This design run was aimed at a DUF4440 domain-containing protein from Xanthomonadales, possibly a single domain of a longer protein. Every structure and every outcome below came from computation, not from a measurement.

Target sequence: MTTRAEILELERAFWQAMVDQQPTKAAALLPEKASMVSMYGVHHFSPAEYVAMAEQGTARVTGFSFSDEEVFFPIDDVAILTYKVRQNFEVDGKPQEMICFDSTTWAKRDGKWLAAAHTETPAQQGKPA

The starting binder was a nanobody of 121 residues, numbered here straight along the chain.

Starting design: EVQLVESGGGLVQPGGSLRLSCAASGSDFVKLKMAWYRQAPGKGRELVAGIDIWGFTTYADSVKGRFTISRDNAKNTLYLQMNSLRPEDTAVYYCAFLVYDIDDNVDYDYWGQGTLVTVSS

Modelled complex:
């Protein structure tokens, strides 16, 4: 049986693989076609394409902290996770921090949960009063 | 100071291929986002392809499926693989580093001098 805690553990495993600079480990959690929707656009990729993109980047995640986590199962083999993330990362070695609202759709295929779709929206920070 | 030097341009027949390179150098090198632009005679400069800090790519519709942007971070070199070239791809191609400084709220662009690509019979 899959629980809320197990879906959160999978999500954390993906983020930890990014922190550990192990893109092949992160890609092992992806289906043949995965999607990412963010302020950078709409992207579809295979696990191999994900690894290639990660190796091309000049940024790397250095830390993360989840809050406001919610998980629901609209059907048995689909889990939708939503959360707020405080994301620490570096661009060319220079530290940055961003707060985002994220979602991941996990789908079970052949007994294995795979991250089929991820969305990330920057929280509106630093706006003048 | 960042210096960008493009290379790999030249004369090629329709249907041919070229690979452009952009070498980046300098003691205060800042590599946030990199792109290729092109400018045909008498026309404005247009985005051809870009690659962001996470490795996500974008392409102009006119080059999708024919051009591939890539980067070698160890060599500080940006590439543009151009396949199935057409006469309308004739232009000067520019490498650019695109920077937004959030503290100053100002866009910074570093540009190379350009490399000419001519696609003609």
């Amino acid at each position: 049986m899959t629980t809320r805690a197990e879906i959160l553990e999978l999500e954390r495993a993906f983020w930890q693989a990014m922190v550990d600079q192990q893109p092949t480990k992160a890609a092992a959690l992806l289906p043949e076609k995965a999607s990412m929707v963010s302020m950078y656009g709409v992207h579809h990729f295979s696990p191999a394409e994900y690894v290639a993109m990660a190796e091309q980047g000049t940024a790397r995640v250095t830390g993360f902290s989840f809050s406001d986590e919610e998980v629901f199962f609209p059907i048995d083999d689909v889990a939708i996770l939503t959360y707020k993330v405080r994301q620490n990362f570096e661009v060319d070695g220079k530290p940055q921090e961003m707060i985002c609202f994220d979602s991941t759709t996990w789908a079970k295929r052949d007994g294995k949960w795979l991250a089929a779709a991820h969305t990330e929206t920057p929280a509106q920070q630093g706006k003048p009063a | 100071e960042v210096q960008l030097v493009e290379s790999g341009g030249g004369l090629v027949q329709p249907g041919g291929s070229l690979r452009l390179s952009c070498a980046a150098s300098g003691s205060d090198f800042v590599k946030l986002k990199m792109a290729w632009y092109r400018q045909a005679p008498g026309k404005g400069r247009e985005l051809v392809a870009g690659i962001d800090i996470w490795g996500f790519t974008t392409y102009a519709d006119s080059v999708k499926g024919r051009f591939t942007i890539s980067r070698d971070n160890a060599k500080n070199t940006l590439y543009l693989q151009m396949n199935s070239l057409r006469p309308e791809d004739t232009a000067v191609y520019y490498c650019a580093f695109l920077v937004y400084d959030i503290d100053d709220n100002v866009d910074y662009d570093y540009w190379g001098q350009g490399t000419l690509v001519t696609v003609s019979s």

In the modelled complex, the binder's CDR2 did most of the work. Its Trp54 lay against the target's Tyr40, Ala59, Arg60, Val61 and Phe89, and its Phe56 against the target's Met36, His43, Phe45 and Met53. Ile53 paired backbone to backbone with the target's Thr58 and Ala59 and also touched Val91, while Ile51 rested on Gln56. From CDR1, the backbone of Lys31 hydrogen-bonded to the target's Asp92. Two framework residues, Arg71 and Asn73, reached the target's backbone around Gln56 and Gly57. CDR3 supplied none of the main contacts. Each round below was built on the template, meaning the best design so far.

## Round 1: positions 56 and 98

The swaps were phenylalanine 56 to tryptophan in CDR2 and leucine 98 to aspartate in CDR3. Bottom line on the pair: improved predicted binding, by a plain margin, so both became part of the template. Trp56 kept the neighbors Phe56 had, the target's Met36, His43, Phe45 and Met53. Position 98 had no steady contact before or after. The larger aromatic ring may have covered this mostly nonpolar patch more fully, though the round does not separate the two swaps.

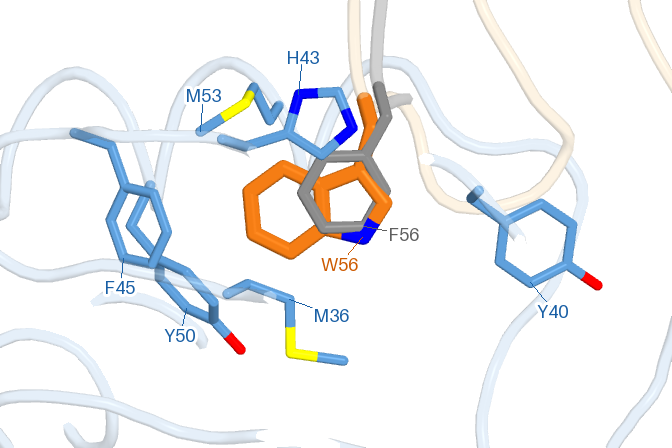
Phenylalanine 56 to tryptophan, with the old side chain in gray, the new one in orange and target residues including Met36, His43, Phe45 and Met53 in blue. Dashes in these pictures mark polar contacts in a single prediction; the discussion ignores those that don't recur across predictions.

## Round 2: positions 53, 58 and 100

Isoleucine 53 became methionine and threonine 58 became glutamate, both in CDR2, and tyrosine 100 in CDR3 became arginine. According to the prediction, this variant bound the target far better than the running best, and it became the template. Met53 kept the backbone pairing with the target's Thr58 and Ala59 and its contact with Val91, and added Tyr40 and Phe89. Arg100 lightly touched the target's Phe89, Gln96 and Glu97, where Tyr100 had held nothing steady. Glu58 made only a glancing contact with Tyr40. Methionine's longer nonpolar side chain probably helped, but the credit is shared among three swaps.

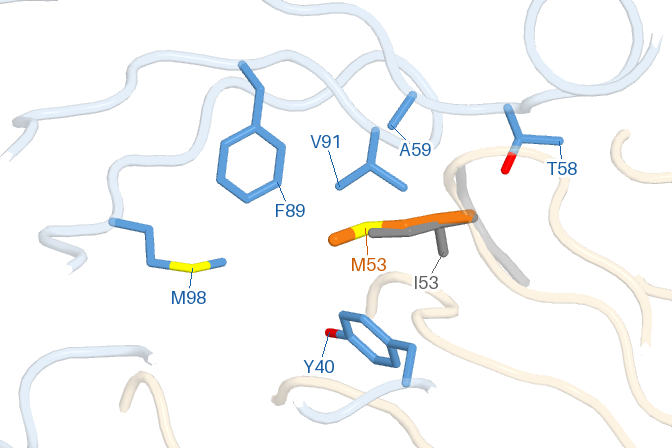
Isoleucine 53 to methionine, near the target's Tyr40, Ala59, Phe89 and Val91.

## Round 3: positions 55, 102 and 104

Here the swaps were glycine 55 to isoleucine in CDR2, with isoleucine 102 to aspartate and aspartate 104 to glycine in CDR3. Basically, the trio pushed predicted binding sharply downward, and the template stayed put. In the template, Gly55's backbone hydrogen-bonded to the target's Gln56, Ile102 rested on Lys94, and Asp104 touched nothing steadily. The variant's placement was too uncertain to read new contacts from. Bulk at a position that had no side chain may have been a problem. An aspartate near Lys94 looks sensible on charge alone, yet it came with no gain here.

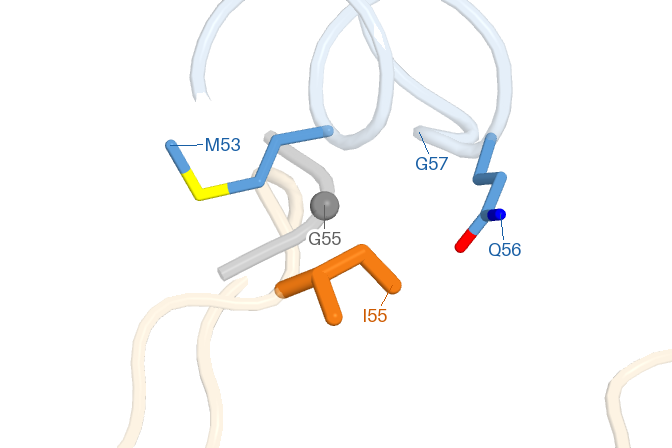
Glycine 55 to isoleucine, near the target's Met53, Gln56 and Gly57.

## Round 4: positions 30, 52, 55 and 56

Four swaps went in together: valine 30 to tryptophan in CDR1, and aspartate 52 to asparagine, glycine 55 to valine and tryptophan 56 to phenylalanine in CDR2. What was modeled in this case appeared to impair binding to the target severely, so nothing was carried forward. Val30 had sat against the target's Val91, Asp92 and Lys94, Asp52 against Tyr40, and Trp56 on its usual patch. The model could not settle on a trustworthy arrangement for the variant, so the contacts do not show which swap did the harm.

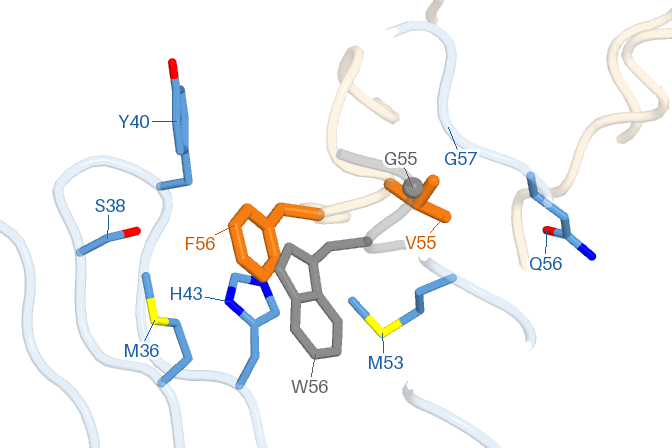
Tryptophan 56 to phenylalanine and glycine 55 to valine, near target residues including Met36, His43, Met53 and Gln56.

## Round 5: positions 33 and 107

Lysine 33 in CDR1 became tyrosine, and aspartate 107 in CDR3 became glutamate. Following these swaps, the target was predicted to be bound less well than by the running best, and the template was kept. Lys33 had only grazed the target's Tyr40, and Tyr33 held nothing steadily. Position 107 was out of contact throughout. Elsewhere, Gly55's backbone lost its hydrogen bond to the target's Gln56 and Asn73 lost one to Asp92, which may account for the drop.

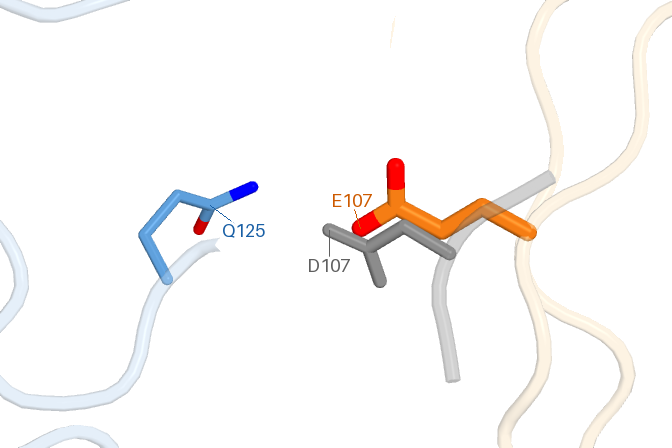
Aspartate 107 to glutamate, shown with the target's Gln125.

## Round 6: positions 30, 100 and 104

The swaps were valine 30 to proline in CDR1, and arginine 100 to phenylalanine and aspartate 104 to glutamine in CDR3. Bottom line on the three: poorer predicted binding, and no change to the template. Pro30 still met the target's Val91 and Lys94 but lost Asp92. Phe100 gave up the light contacts with Phe89, Gln96 and Glu97 for a graze of Lys127. Position 104 stayed out of contact. One plausible factor is charge, since phenylalanine cannot offer the target's Glu97 the positive group that arginine did.

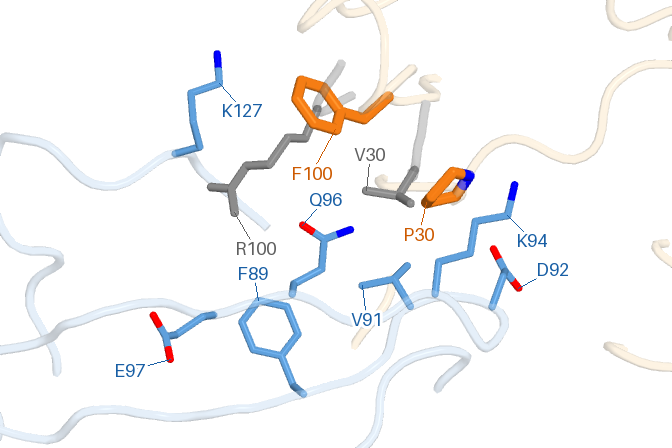
Valine 30 to proline and arginine 100 to phenylalanine, near target residues including Val91, Asp92, Glu97 and Lys127.

## Round 7: positions 29, 30 and 55

Phenylalanine 29 became tryptophan and valine 30 became isoleucine, both in CDR1, while glycine 55 in CDR2 became aspartate. According to the prediction, the variant bound the target far worse than the running best, and the template stood. Ile30 kept the target's Val91 and Lys94 and gained Gln96, but let go of Asp92. Asp55 leaned on Gly57, and the backbone hydrogen bond from position 55 to Gln56 disappeared. Arg71 also lost its side-chain hydrogen bond to the backbone of Gln56. All three new side chains were larger, so crowding is a possible cause.

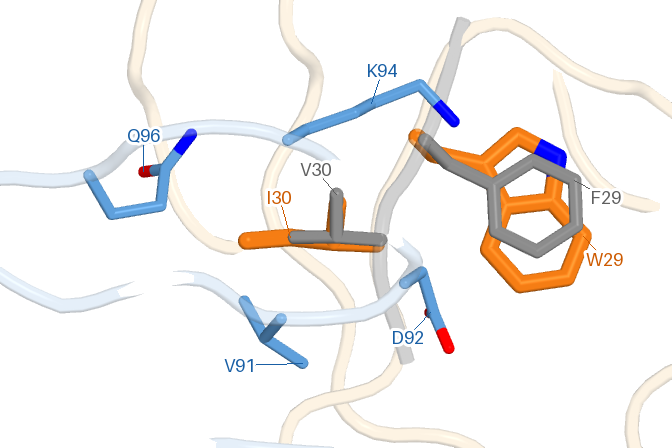
Valine 30 to isoleucine and phenylalanine 29 to tryptophan, near the target's Val91, Asp92, Lys94 and Gln96.

## Round 8: positions 53 and 57

Both swaps were in CDR2: methionine 53 to serine and threonine 57 to phenylalanine. Basically, they pushed predicted binding downward, and neither was kept. Ser53 held the backbone pairing with the target's Thr58 and Ala59, but the side-chain contacts with Tyr40, Ala59, Phe89 and Val91 were gone. Phe57 settled on Gln56, which Thr57 had only brushed. Serine is probably too small and polar to replace methionine on this surface, and the new contact at 57 did not make up the difference.

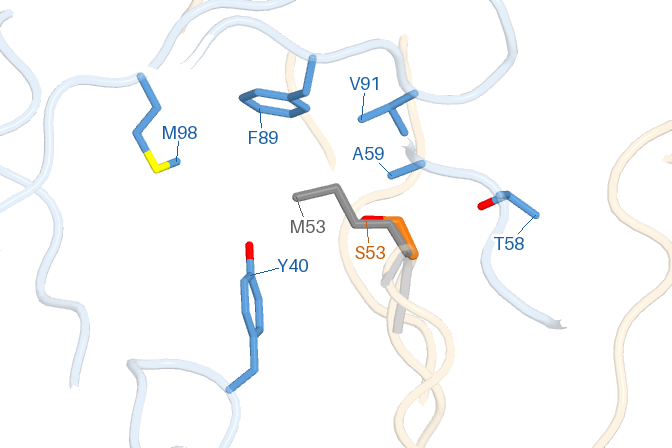
Methionine 53 to serine, near the target's Tyr40, Ala59, Phe89 and Val91.

## Round 9: positions 30, 32, 56 and 57

This round combined valine 30 to serine and leucine 32 to glutamate in CDR1 with tryptophan 56 to phenylalanine and threonine 57 to valine in CDR2. What was modeled appeared to impair binding to the target by a large margin, and the template was unchanged. Ser30's side chain hydrogen-bonded to the backbone of the target's Val91, but contact with Asp92 and Lys94 was lost. Glu32 held nothing steadily, where Leu32 had grazed Tyr40. Phe56 met the same four residues as Trp56. Replacing nonpolar CDR1 side chains with polar ones may have cost the most, though the four swaps cannot be told apart.

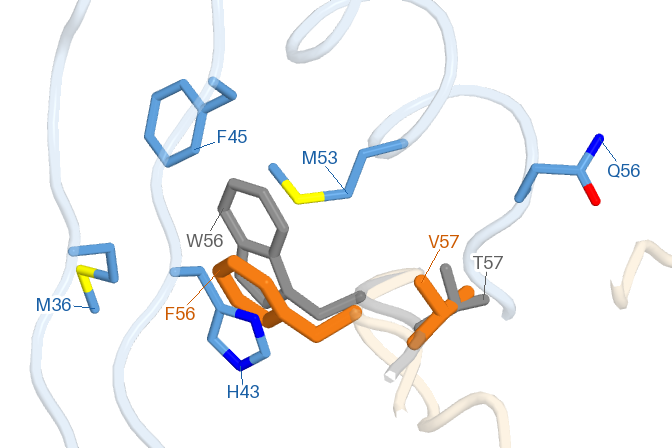
Tryptophan 56 to phenylalanine and threonine 57 to valine, near the target's Met36, His43, Phe45, Met53 and Gln56.

## Round 10: positions 32, 33, 102 and 109

In CDR1, leucine 32 became phenylalanine and lysine 33 became tyrosine; in CDR3, isoleucine 102 became leucine and aspartate 109 became leucine. Following these swaps, the target was predicted to be bound better than by the running best, by a plain margin, and all four entered the template. Phe32 now lay against the target's Phe89 and Met98, and Tyr33 against Tyr40. Leu102 stayed on Lys94, and position 109 touched nothing steadily. Asp98, from round 1, now hydrogen-bonded to Tyr40. The larger side chain at 32 probably helped. Tyr33 had found no steady partner in round 5, so its value seems to depend on its surroundings.

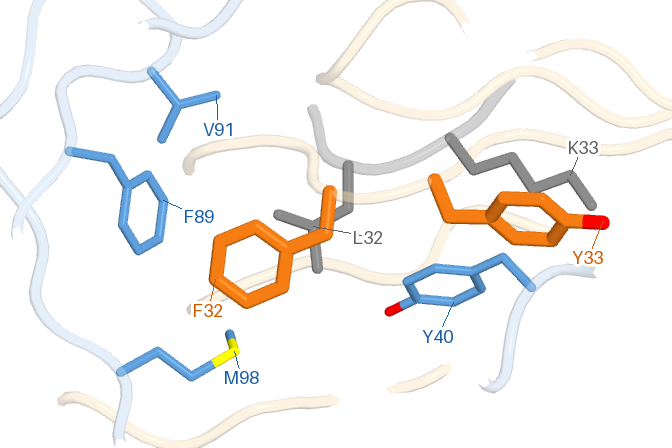
Leucine 32 to phenylalanine and lysine 33 to tyrosine, near the target's Tyr40, Phe89, Val91 and Met98.

## Round 11: positions 29, 30 and 31

Three neighbors in CDR1 changed: phenylalanine 29 to arginine, valine 30 to alanine and lysine 31 to isoleucine. Bottom line on the trio: much poorer predicted binding, with the template retained. Lys31 had formed a salt bridge with the target's Asp92; Ile31 kept only the backbone hydrogen bond. Ala30 held on to Val91 but lost Asp92, Lys94 and Gln96. Phe32 moved off Phe89 and Met98, and Tyr33 lost Tyr40. The missing positive charge at 31 is a likely contributor.

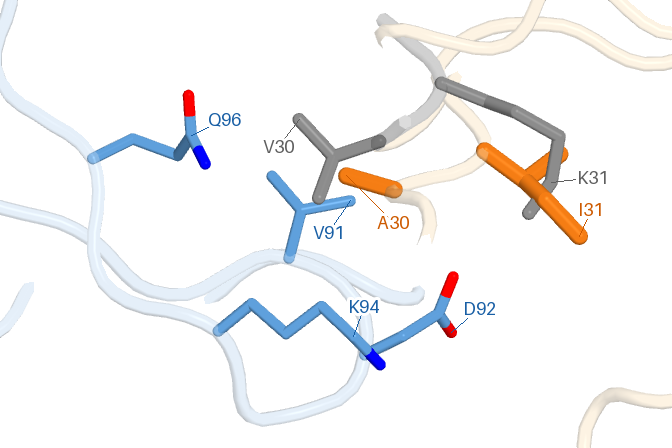
Valine 30 to alanine and lysine 31 to isoleucine, near the target's Val91, Asp92, Lys94 and Gln96.

## Round 12: positions 53 and 56

The two CDR2 swaps were methionine 53 to serine and tryptophan 56 to phenylalanine. According to the prediction, this variant bound the target worse than the running best, and the template held. Ser53 again kept its backbone hydrogen bonds to the target's Thr58 and Ala59 while losing the contacts with Ala59, Phe89 and Val91. Phe56 touched Met36, His43, Phe45 and Met53, but no longer Tyr50. Less nonpolar side chain at both positions is the simplest explanation.

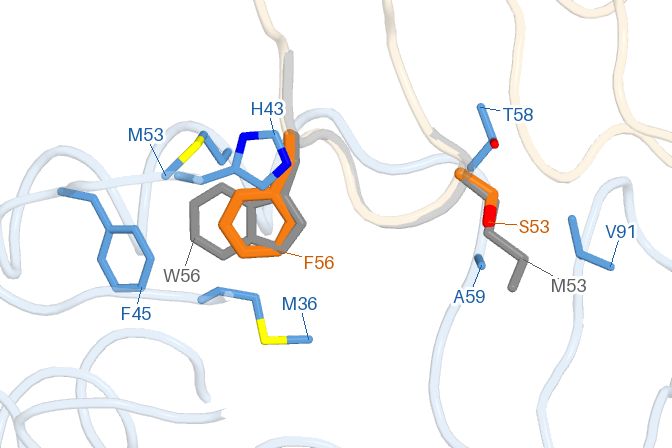
Methionine 53 to serine and tryptophan 56 to phenylalanine, near target residues including His43, Phe45, Ala59 and Val91.

## Round 13: positions 30, 31, 33 and 55

The swaps were valine 30 to leucine, lysine 31 to threonine and tyrosine 33 to isoleucine in CDR1, plus glycine 55 to valine in CDR2. Basically, the set pushed predicted binding steeply downward, and none was adopted. At stake were Val30's contacts with the target's Val91, Asp92, Lys94 and Gln96, Lys31's salt bridge with Asp92, and Tyr33's contact with Tyr40. No dependable placement emerged for the variant. Threonine has no charge to pair with Asp92, which may be part of the story.

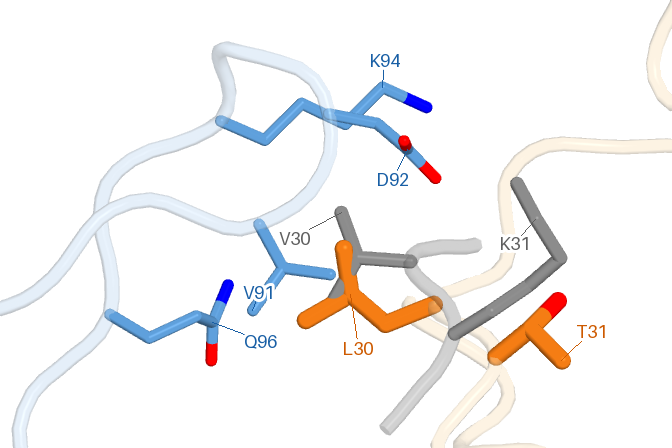
Valine 30 to leucine and lysine 31 to threonine, near the target's Val91, Asp92, Lys94 and Gln96.

## Round 14: positions 32 and 58

Phenylalanine 32 in CDR1 became methionine, and glutamate 58 in CDR2 became asparagine. What was modeled appeared to leave binding to the target about the same, so the template was not replaced. Met32 only grazed the target's Tyr40 and Met98, where Phe32 had rested on Phe89 and Met98. Asn58 settled on His43, which Glu58 had barely reached. A small loss at one position may have offset a small gain at the other.

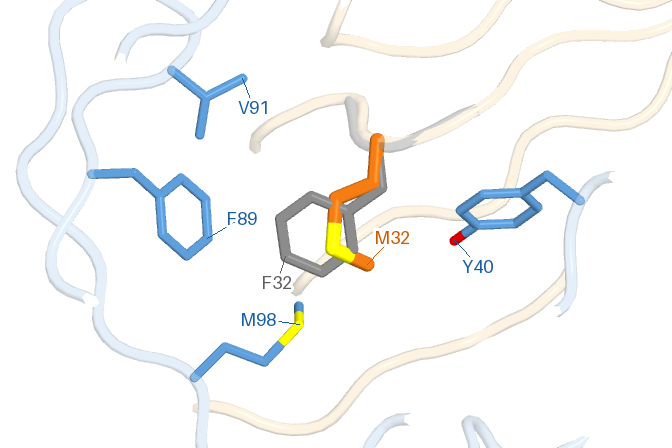
Phenylalanine 32 to methionine, near the target's Tyr40, Phe89, Val91 and Met98.

## Round 15: positions 31, 32 and 102

Lysine 31 became glutamine and phenylalanine 32 became tyrosine in CDR1, and leucine 102 in CDR3 became lysine. Following these swaps, the target was predicted to be bound far worse than by the running best, and the template stayed. Gln31 only brushed the target's Val91 and Asp92, with both the salt bridge and the backbone hydrogen bond gone. Tyr32 gained a hydrogen bond to Gln96 but left Phe89 and Met98. Lys102 hovered near Lys94 and Gln96. Charge probably mattered: one swap removed the partner for Asp92, and another set like charges side by side.

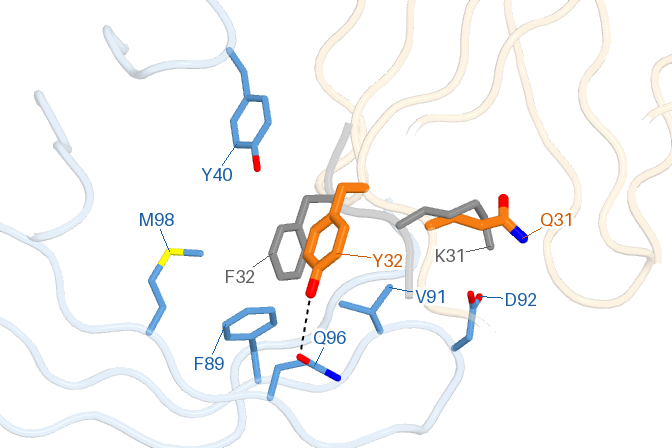
Phenylalanine 32 to tyrosine and lysine 31 to glutamine, near target residues including Phe89, Asp92, Gln96 and Met98.

## Round 16: positions 29 and 54

Phenylalanine 29 in CDR1 became alanine, and tryptophan 54 in CDR2 became glutamine. Bottom line on the pair: far poorer predicted binding, and no change to the template. Trp54 had covered the target's Ala59, Arg60, Val61, Gln87 and Phe89. Gln54 made only light contacts, among them Tyr40, Met53 and Ala59, and the whole binder shifted. Phe32 lost Phe89 as well. A smaller, polar side chain probably could not replace the broad aromatic one.

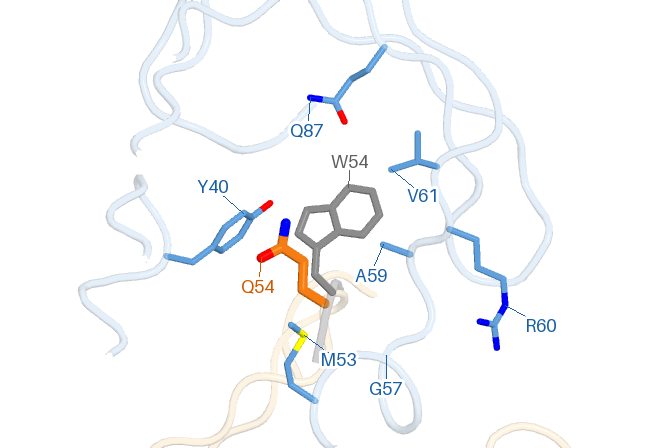
Tryptophan 54 to glutamine, near target residues including Tyr40, Ala59, Arg60, Val61 and Gln87.

## The design after the last round

The best design overall was the template set in round 10, which combines the swaps from rounds 1, 2 and 10. It was predicted to bind far better than the starting design, with a confidently modelled interface.

Final design: EVQLVESGGGLVQPGGSLRLSCAASGSDFVKFYMAWYRQAPGKGRELVAGIDMWGWTEYADSVKGRFTISRDNAKNTLYLQMNSLRPEDTAVYYCAFDVRDLDDNVDYLYWGQGTLVTVSS

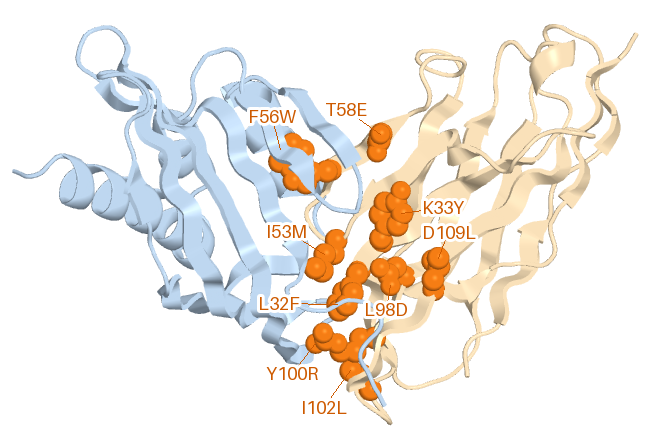
The whole final complex, with the target in pale blue, the binder in pale orange and the side chains that differ from the start as orange spheres.

## What this target wants from a binder

The predictions favor a CDR2 with large nonpolar side chains. Tryptophan at 54 covers the target's Ala59, Arg60, Val61, Gln87 and Phe89, and tryptophan at 56 suits the patch around His43, Phe45 and Met53. Methionine at 53 reaches Ala59, Phe89 and Val91; serine there lost ground both times, though always alongside another swap. Glycine is the safer choice at 55, since isoleucine, valine and aspartate all appeared only in losing sets.

In CDR1, the predictions favor lysine at 31, opposite the target's Asp92. Isoleucine, threonine and glutamine each came in sets that fell far behind. Valine at 30 was never bettered, but no swap there was tested alone. Position 32 accepts phenylalanine, and perhaps methionine; glutamate and tyrosine came only in losing sets. Tyrosine at 33 can meet Tyr40, but only in the right company.

In CDR3, arginine at 100 can reach the target's Gln96 and Glu97, aspartate at 98 can reach Tyr40, and a nonpolar residue at 102 suits Lys94 better than the lysine or aspartate tried. What to avoid, on these predictions, is shrinking or adding polarity to the CDR2 side chains at 53, 54 and 56, and giving up the positive charge that faces Asp92.